The target is the UPF0251 protein PTH_0588, from the Terrabacteria group.

Target sequence: MPRPPKCRRVEQFPGFTFFKPSGIPMSELSEVVLSVEELEAIRLRDLEGMEHEECAGKMSVSRPTFHRILASARQKVAHALINGTALRITGGNFKLVQYMLECRRCGHRWKGAICRRMLCPSCSSMDWHRIE

Starting binder sequence: GGAEAKRILDSPEEARRFLRRYGRDYDANFRLVYYAQPFLSEDDVNELFKGLMRSPEAFARALRRVVARRNQ

Predicted structure:
Amino acid sequence: MPRPPKCRRVEQFPGFTFFKPSGIPMSELSEVVLSVEELEAIRLRDLEGMEHEECAGKMSVSRPTFHRILASARQKVAHALINGTALRITGGNFKLVQYMLECRRCGHRWKGAICRRMLCPSCSSMDWHRIE
Amino acid sequence: GGAEAKRILDSPEEARRFLRRYGRDYDANFRLVYYAQPFLSEDDVNELFKGLMRSPEAFARALRRVVARRNQ
């Protein structure tokens, strides 16, 4: 029997899940789908600049698996940009990492996944950080 | 916030009411899961986020399962 695919560890939940060319109605657009782990691979390698081995480690995948995920993600983004498609982030085989978080404004601490859209649950400040 | 999230998790009736009113609202569902995290296991949190990223229907199924387990 084949083993079930292992979940890829993802450190940040997507803050935005849909992108499209301006001024073109949805009815006229095809759509490219990027999985959550594909977005994470781009974030780690292309935004944060981490080397492939560290990226693979953070996602709990082999280096060849990380390379395949990243290559697929890059091709999809390039396709969307060049051909003018919508881009939707959805699906995937992932597990979100939870951190201990702390608000710099009020000092409140909570456990949770990181997302750029989130606010401190106590005072609604955007000024928070991970402490673990 | 967190008190309302806990109330929803602790009552299948409240969860059904939430889903009727907000179950197709991505931002409302996201906020529920986000503020519910202190009251849930890592596996339950991930089940909810996976549902959220699939569809409103997948989220609803995930929330019903988590609430049912919590209130046995």
């Amino acid at each position: 029997m084949p083993r079930p695919p292992k979940c890829r560890r993802v450190e940040q939940f997507p803050g935005f899940t849909f992108f499209k060319p301006s001024g073109i109605p949805m009815s006229e657009l095809s759509e490219v789908v990027l999985s959550v782990e594909e977005l994470e691979a781009i974030r780690l390698r292309d935004l944060e600049g981490m080397e492939h081995e560290e990226c693979a480690g953070k996602m709990s995948v082999s280096r060849p698996t990380f390379h395949r995920i990243l290559a697929s993600a890059r091709q999809k983004v390039a396709h969307a940009l060049i051909n003018g498609t919508a881009l939707r982030i959805t699906g995937g085989n992932f597990k979100l990492v939870q951190y201990m978080l702390e608000c710099r404004r009020c000092g409140h601490r909570w456990k949770g996944a990181i997302c750029r859209r989130m606010l401190c649950p106590s005072c609604s400040s955007m000024d928070w950080h991970r402490i673990e | 916030g967190g008190a309302e999230a806990k109330r929803i998790l602790d009552s299948p009736e409240e969860a059904r009411r939430f889903l009727r009113r907000y179950g197709r609202d991505y931002d409302a569902n996201f906020r529920l899961v986000y503020y519910a995290q202190p009251f849930l296991s890592e596996d339950d949190v991930n089940e909810l986020f996976k549902g959220l990223m699939r569809s409103p229907e997948a989220f609803a199924r995930a929330l019903r399962r988590v609430v049912a387990r919590r209130n046995q």

All structures and effects on binding described here come from computation rather than measurement.

The first design, Q37R+K50I, is predicted to weaken binding. In the starting binder, which serves as the template, Gln37 in helix 3 hydrogen-bonds to target Gln98 and the backbone of Ala113, while Lys50 in helix 4 bonds to the backbone of target Phe94. Isoleucine has no side-chain donor, and arginine may be too long, but the variant cannot be placed reliably enough to check either explanation.

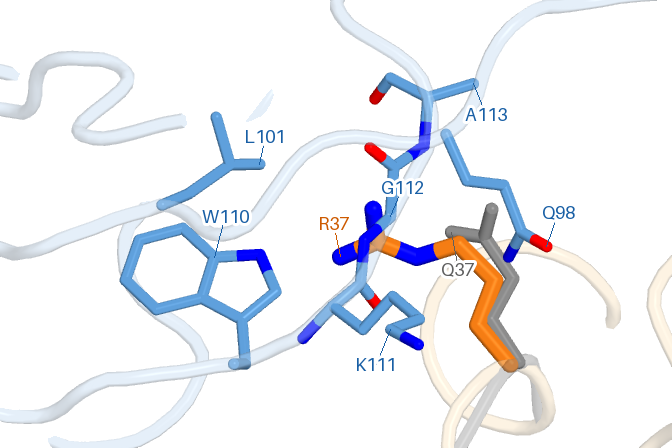
Q37R overlaid on the template pose near target Gln98 and Ala113, with the old side chain gray, the new one orange and target residues blue. Throughout, dashed lines are the polar contacts of just the one model drawn; the description keeps to bonds found in a majority of the models.

R21K+M53S leaves predicted affinity essentially unchanged. Binder position 21 makes no lasting contact with either side chain. Ser53 gives up methionine's packing against target Thr17, Val36 and Ile89, but retains Phe13, Phe94 and the main-chain hydrogen bonds to Thr90 and Gly91. These remaining contacts apparently suffice.

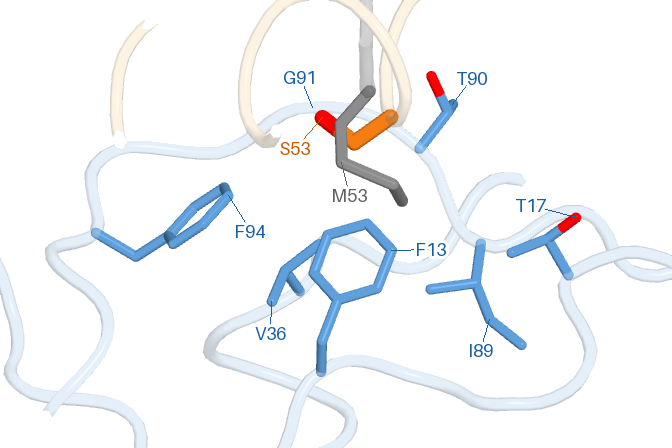
M53S among target Phe13, Thr17, Val36 and Phe94.

With Q37Y+M53E, predicted affinity decreases, and the binding mode is uncertain. Tyrosine replaces the hydrogen-bonding amide at binder position 37, while glutamate brings a charge to a largely nonpolar target patch. Either could be responsible.

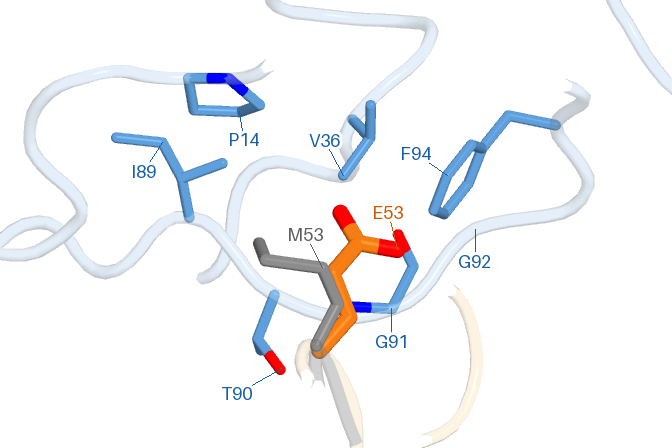
M53E overlaid on the template pose near target Val36, Ile89 and Phe94.

L52Y+M53W is predicted to weaken binding. Both original binder residues rest against target Phe13, and enlarging them together may crowd it, although no dependable structure supports this inference.

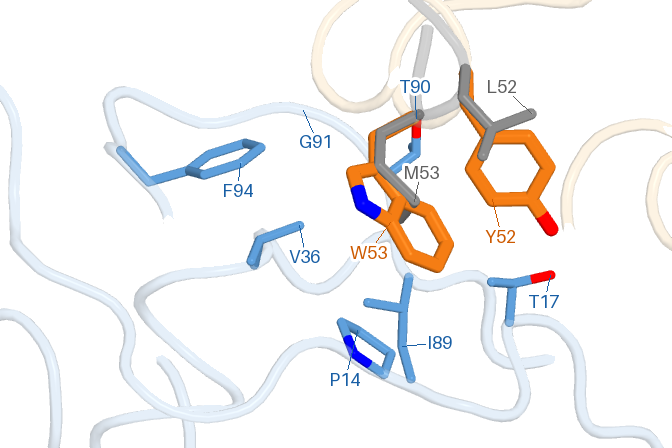
M53W and L52Y near target Pro14, Val36 and Phe94.

F30V+E42D makes little difference to the modelled interface. Binder Val30 only grazes target Phe13, whereas the phenylalanine lay against both Phe13 and Cys115. Binder Asp42, however, replaces a loosely engaged glutamate, contacting target Gln98 and forming a salt bridge with Lys111. The loss and gain may cancel, and the template is retained.

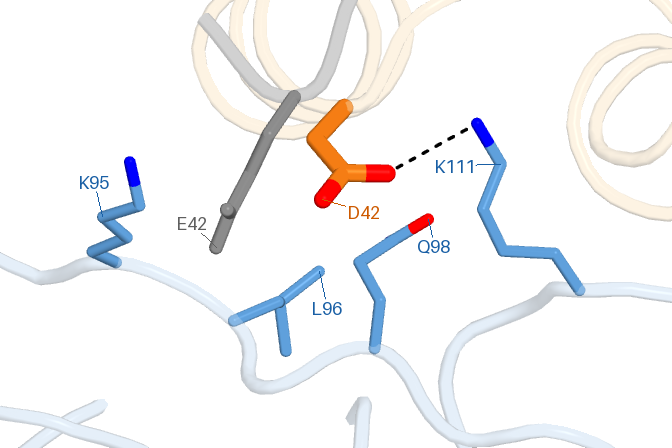
E42D beside target Lys95, Gln98 and Lys111.

Under F49R+M53N, the modelled interface deteriorates and no longer has a trustworthy arrangement. Binder Phe49 normally covers target Phe13 and Leu96, so a charged arginine, accompanied by a polar residue at 53, probably suits this hydrophobic surface poorly.

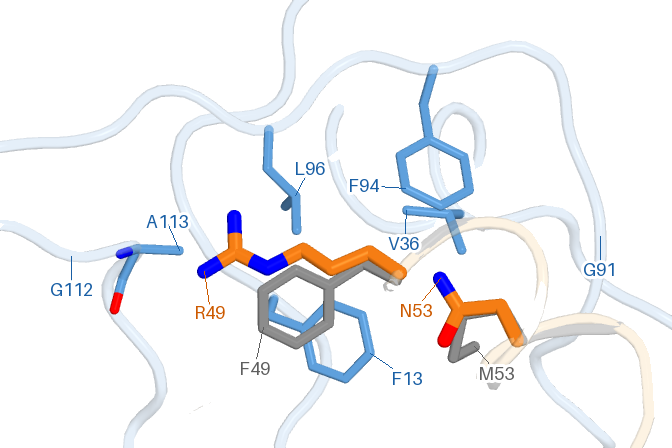
M53N and F49R overlaid on the template pose near target Phe13, Phe94 and Leu96.

For D27S+E42Q+F49Y, predicted affinity decreases. Serine cannot preserve the salt bridge from binder Asp27 to target Arg117, glutamine removes another negative charge, and tyrosine adds a hydroxyl at a nonpolar contact. The pose is too doubtful to distinguish these possible costs.

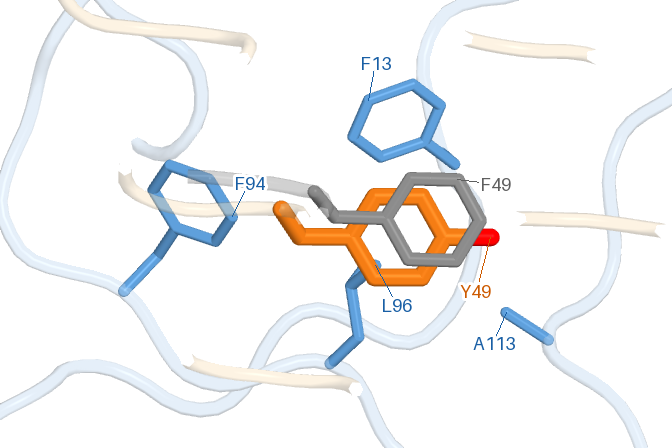
F49Y beside target Phe13 and Leu96.

Y26H+Q37R+N46D is predicted to weaken binding, again without a well-defined complex. Binder Tyr26 had only marginal contacts, but Asn46 hydrogen-bonded to the backbone of target Leu96. Aspartate lacks its amide donor, which may compound the replacement of binder Gln37.

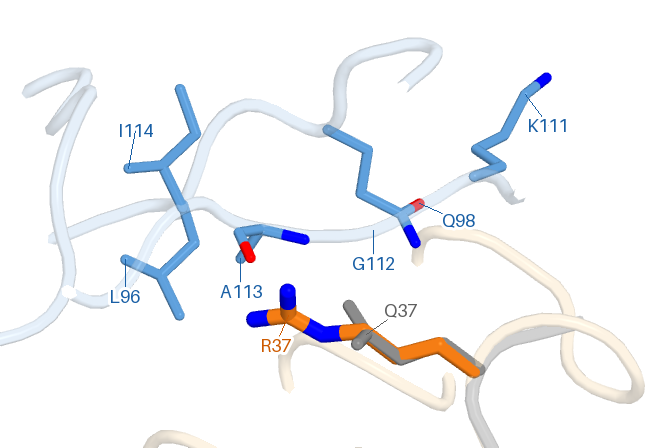
Q37R overlaid on the template pose near target Gln98, Lys111 and Ala113.

With E42Q+D43E+K50W, the modelled interface deteriorates. The substitutions lengthen the binder acid that pairs with target Lys95, neutralize its neighbor, and put a bulky ring where binder Lys50 bonded to the target Phe94 backbone. Because the placement is unreliable, the cause remains open.

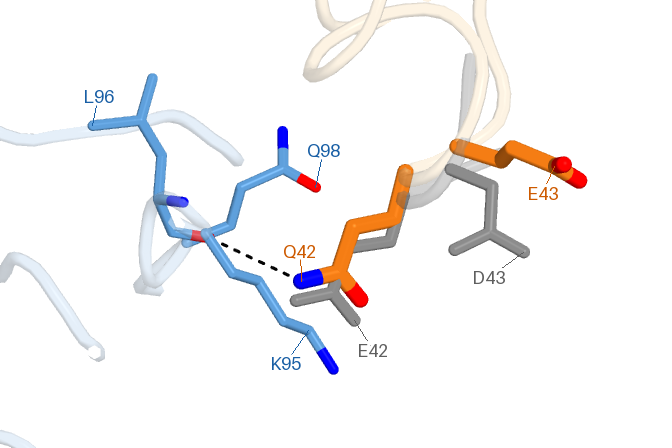
E42Q and D43E near target Lys95, Leu96 and Gln98.

Q37Y+N46I lowers predicted affinity and leaves the docking uncertain. It removes two binder amides that bonded to the target backbone, at Ala113 and Leu96, suggesting that hydrophobic bulk is a poor exchange for these bonds.

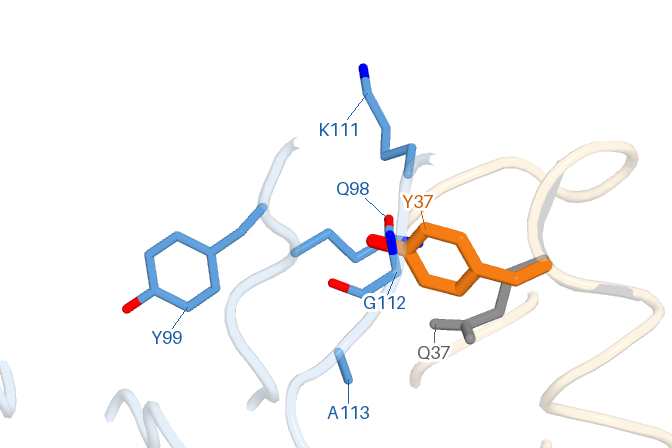
Q37Y overlaid on the template pose near target Gln98, Gly112 and Ala113.

Y26F+Y34Q is predicted to strengthen binding greatly, and becomes the template. Without its hydroxyl, the ring at binder position 26 settles against target Thr17. Binder Gln34 keeps tyrosine's contact with target Met118 and adds both packing and a hydrogen bond to the Leu119 backbone. Elsewhere, binder Arg31 engages target Leu119 and the Arg117 backbone, and binder Gly2 forms a main-chain bond with target Pro121. Helix 3 thus seems better seated along this target loop, though neither substitution can be credited alone.

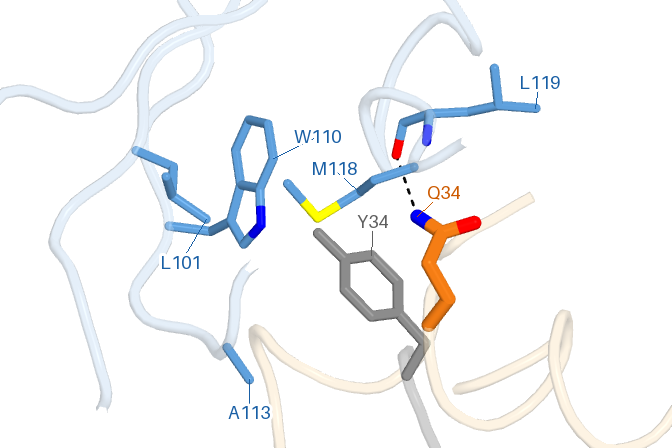
Y34Q beside target Met118 and Leu119.

With G1Y+F30H+L52I, predicted affinity decreases sharply. Binder Tyr1 reaches target Ser122 and Ser124, while His30 and Ile52 keep their predecessors' partners. Binder Arg31 and Gln34, however, stop packing against target Leu119. The more polar histidine may also fit poorly beside target Phe13, but the contacts do not fully explain so large a decline.

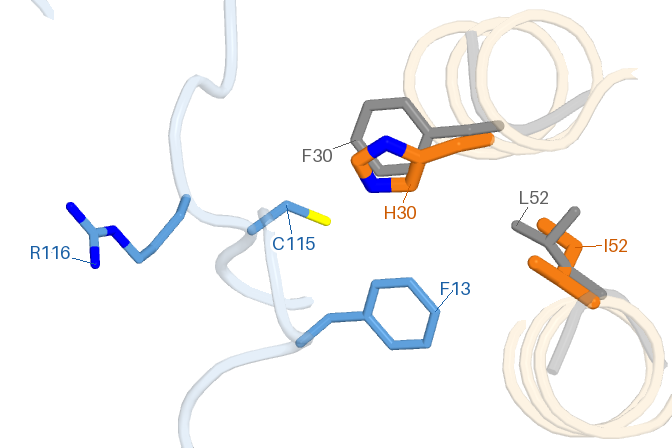
F30H and L52I near target Phe13 and Cys115.

Q37V+E42Y is predicted to weaken binding substantially. Binder Val37 still touches target Gly112 but cannot hydrogen-bond to Ala113. Binder Tyr42 gains a bond to the target Leu96 backbone at the expense of the salt bridge that Glu42 makes with target Lys95 in this template. Binder residues 34, 46 and 49 also lose packing, suggesting a wider loosening.

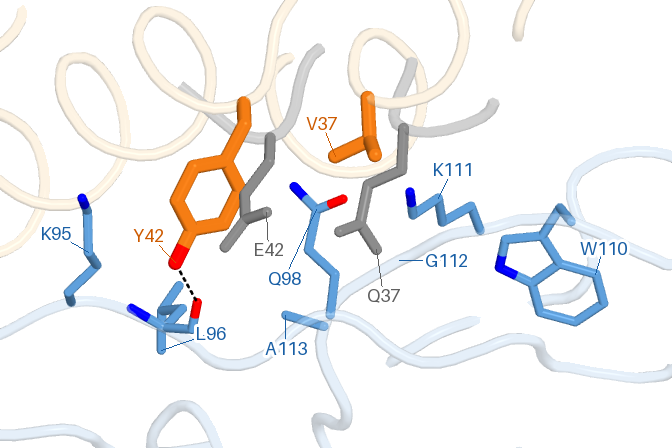
E42Y and Q37V near target Lys95, Leu96, Gly112 and Ala113.

P38Q+N46Q+M53F increases predicted affinity, and all three substitutions pass into the template. Binder Gln38 preserves proline's packing against target Trp110 and Pro121 and adds a hydrogen bond to His108. Binder Gln46 maintains the bond to the target Leu96 backbone. Binder Phe53 exchanges target Ile89 and Phe94 for Pro14, keeping its other contacts. Some interactions with target Arg117 and Leu119 disappear, while packing appears at Gly15, Ala113 and Gln98. The added hydrogen bond and aromatic surface plausibly help, but their contributions are not separated.

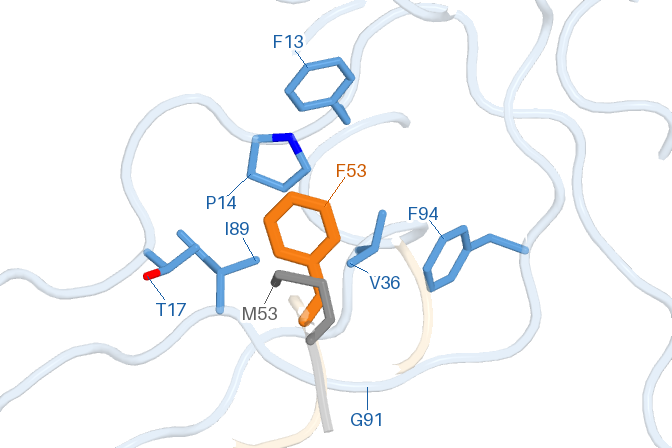
M53F among target Phe13, Pro14, Thr17 and Val36.

Under Y35R+Q38I+E42Y, the modelled interface deteriorates markedly. Binder positions 35 and 38 both lose target Pro121, as does the main chain of binder Gly2. Isoleucine cannot hydrogen-bond to target His108, and tyrosine forfeits the salt bridge to target Lys95. Together these losses probably loosen both helices.

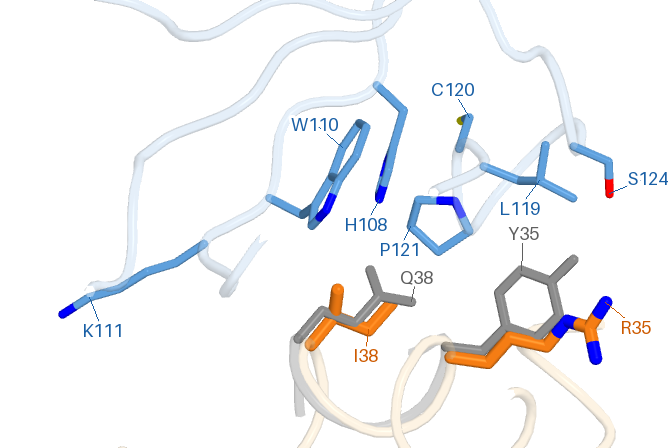
Q38I and Y35R near target His108, Trp110 and Pro121.

Q37Y+F53L produces a large decrease in predicted affinity. Binder Tyr37 touches more of the target, including Gln98 and Lys111, yet lacks the hydrogen bond to Ala113. Binder Leu53 regains target Phe94 but loses Thr17, Val36 and the main-chain bond to Gly91. Since serine was tolerated at 53 earlier, reduced size alone is an unlikely explanation.

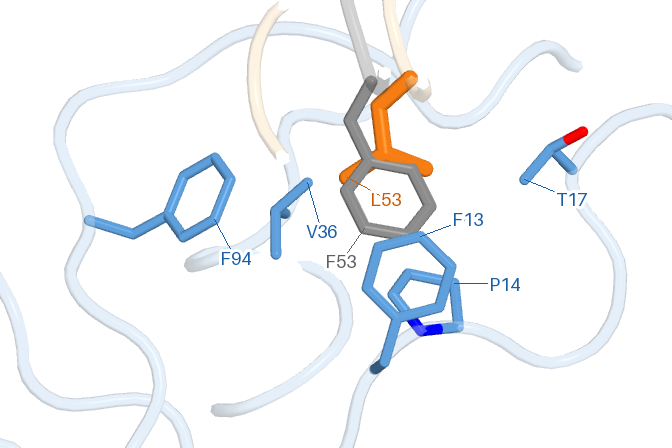
F53L near target Phe13, Pro14 and Phe94.

R31Q+Y35R+F53Y leaves predicted affinity about the same, so the template stands. Binder Gln31 removes a positive charge near target Arg117, and binder Tyr53 adds contact with target Phe94 and a hydrogen bond to the Pro14 backbone. Against these apparent gains, binder Arg35 only brushes target Pro121, and binder Gln34 and Lys50 lose their bonds to the target backbone. Binder Glu42 switches its salt bridge from target Lys95 to Lys111.

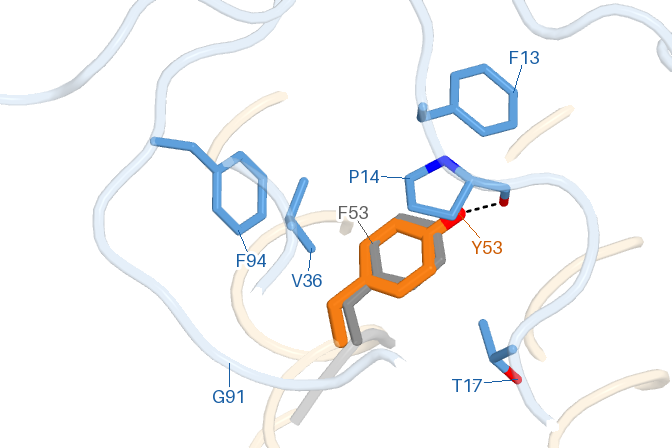
F53Y among target Phe13, Pro14, Val36 and Phe94.

The best design overall is therefore Y26F+Y34Q+P38Q+N46Q+M53F, which has a confidently modelled interface and is predicted to bind much more strongly than the starting binder.

Final binder sequence: GGAEAKRILDSPEEARRFLRRYGRDFDANFRLVQYAQQFLSEDDVQELFKGLFRSPEAFARALRRVVARRNQ

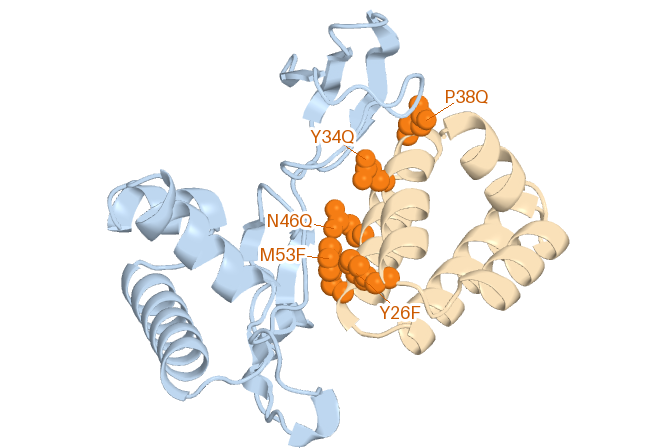
The final complex, with the target pale blue, the binder pale orange and the side chains that differ from the start as orange spheres.

The predictions favor a binder that combines nonpolar packing with well-placed hydrogen bonds along helices 3 and 4. Phenylalanines at binder positions 26, 30, 49 and 53 cover the target surface around Phe13, Thr17 and Leu96, with position 53 also accommodating serine or tyrosine. Glutamines at binder positions 34, 37 and 46 bond to the target backbone at Leu119, Ala113 and Leu96, and another at 38 reaches target His108. Binder Lys50 adds a bond to the target Phe94 backbone, while acids at binder positions 27 and 42 complement target Arg117 and a nearby lysine.

The clearest thing to avoid is replacing binder Gln37, since every design that does so has lower predicted affinity. The predictions also disfavor charges on the hydrophobic patch at binder positions 49 and 53, loss of the acid at 42, and nonpolar replacements at 38, 46 and 50. Because every substitution is tested alongside others, these preferences remain inferences from combinations.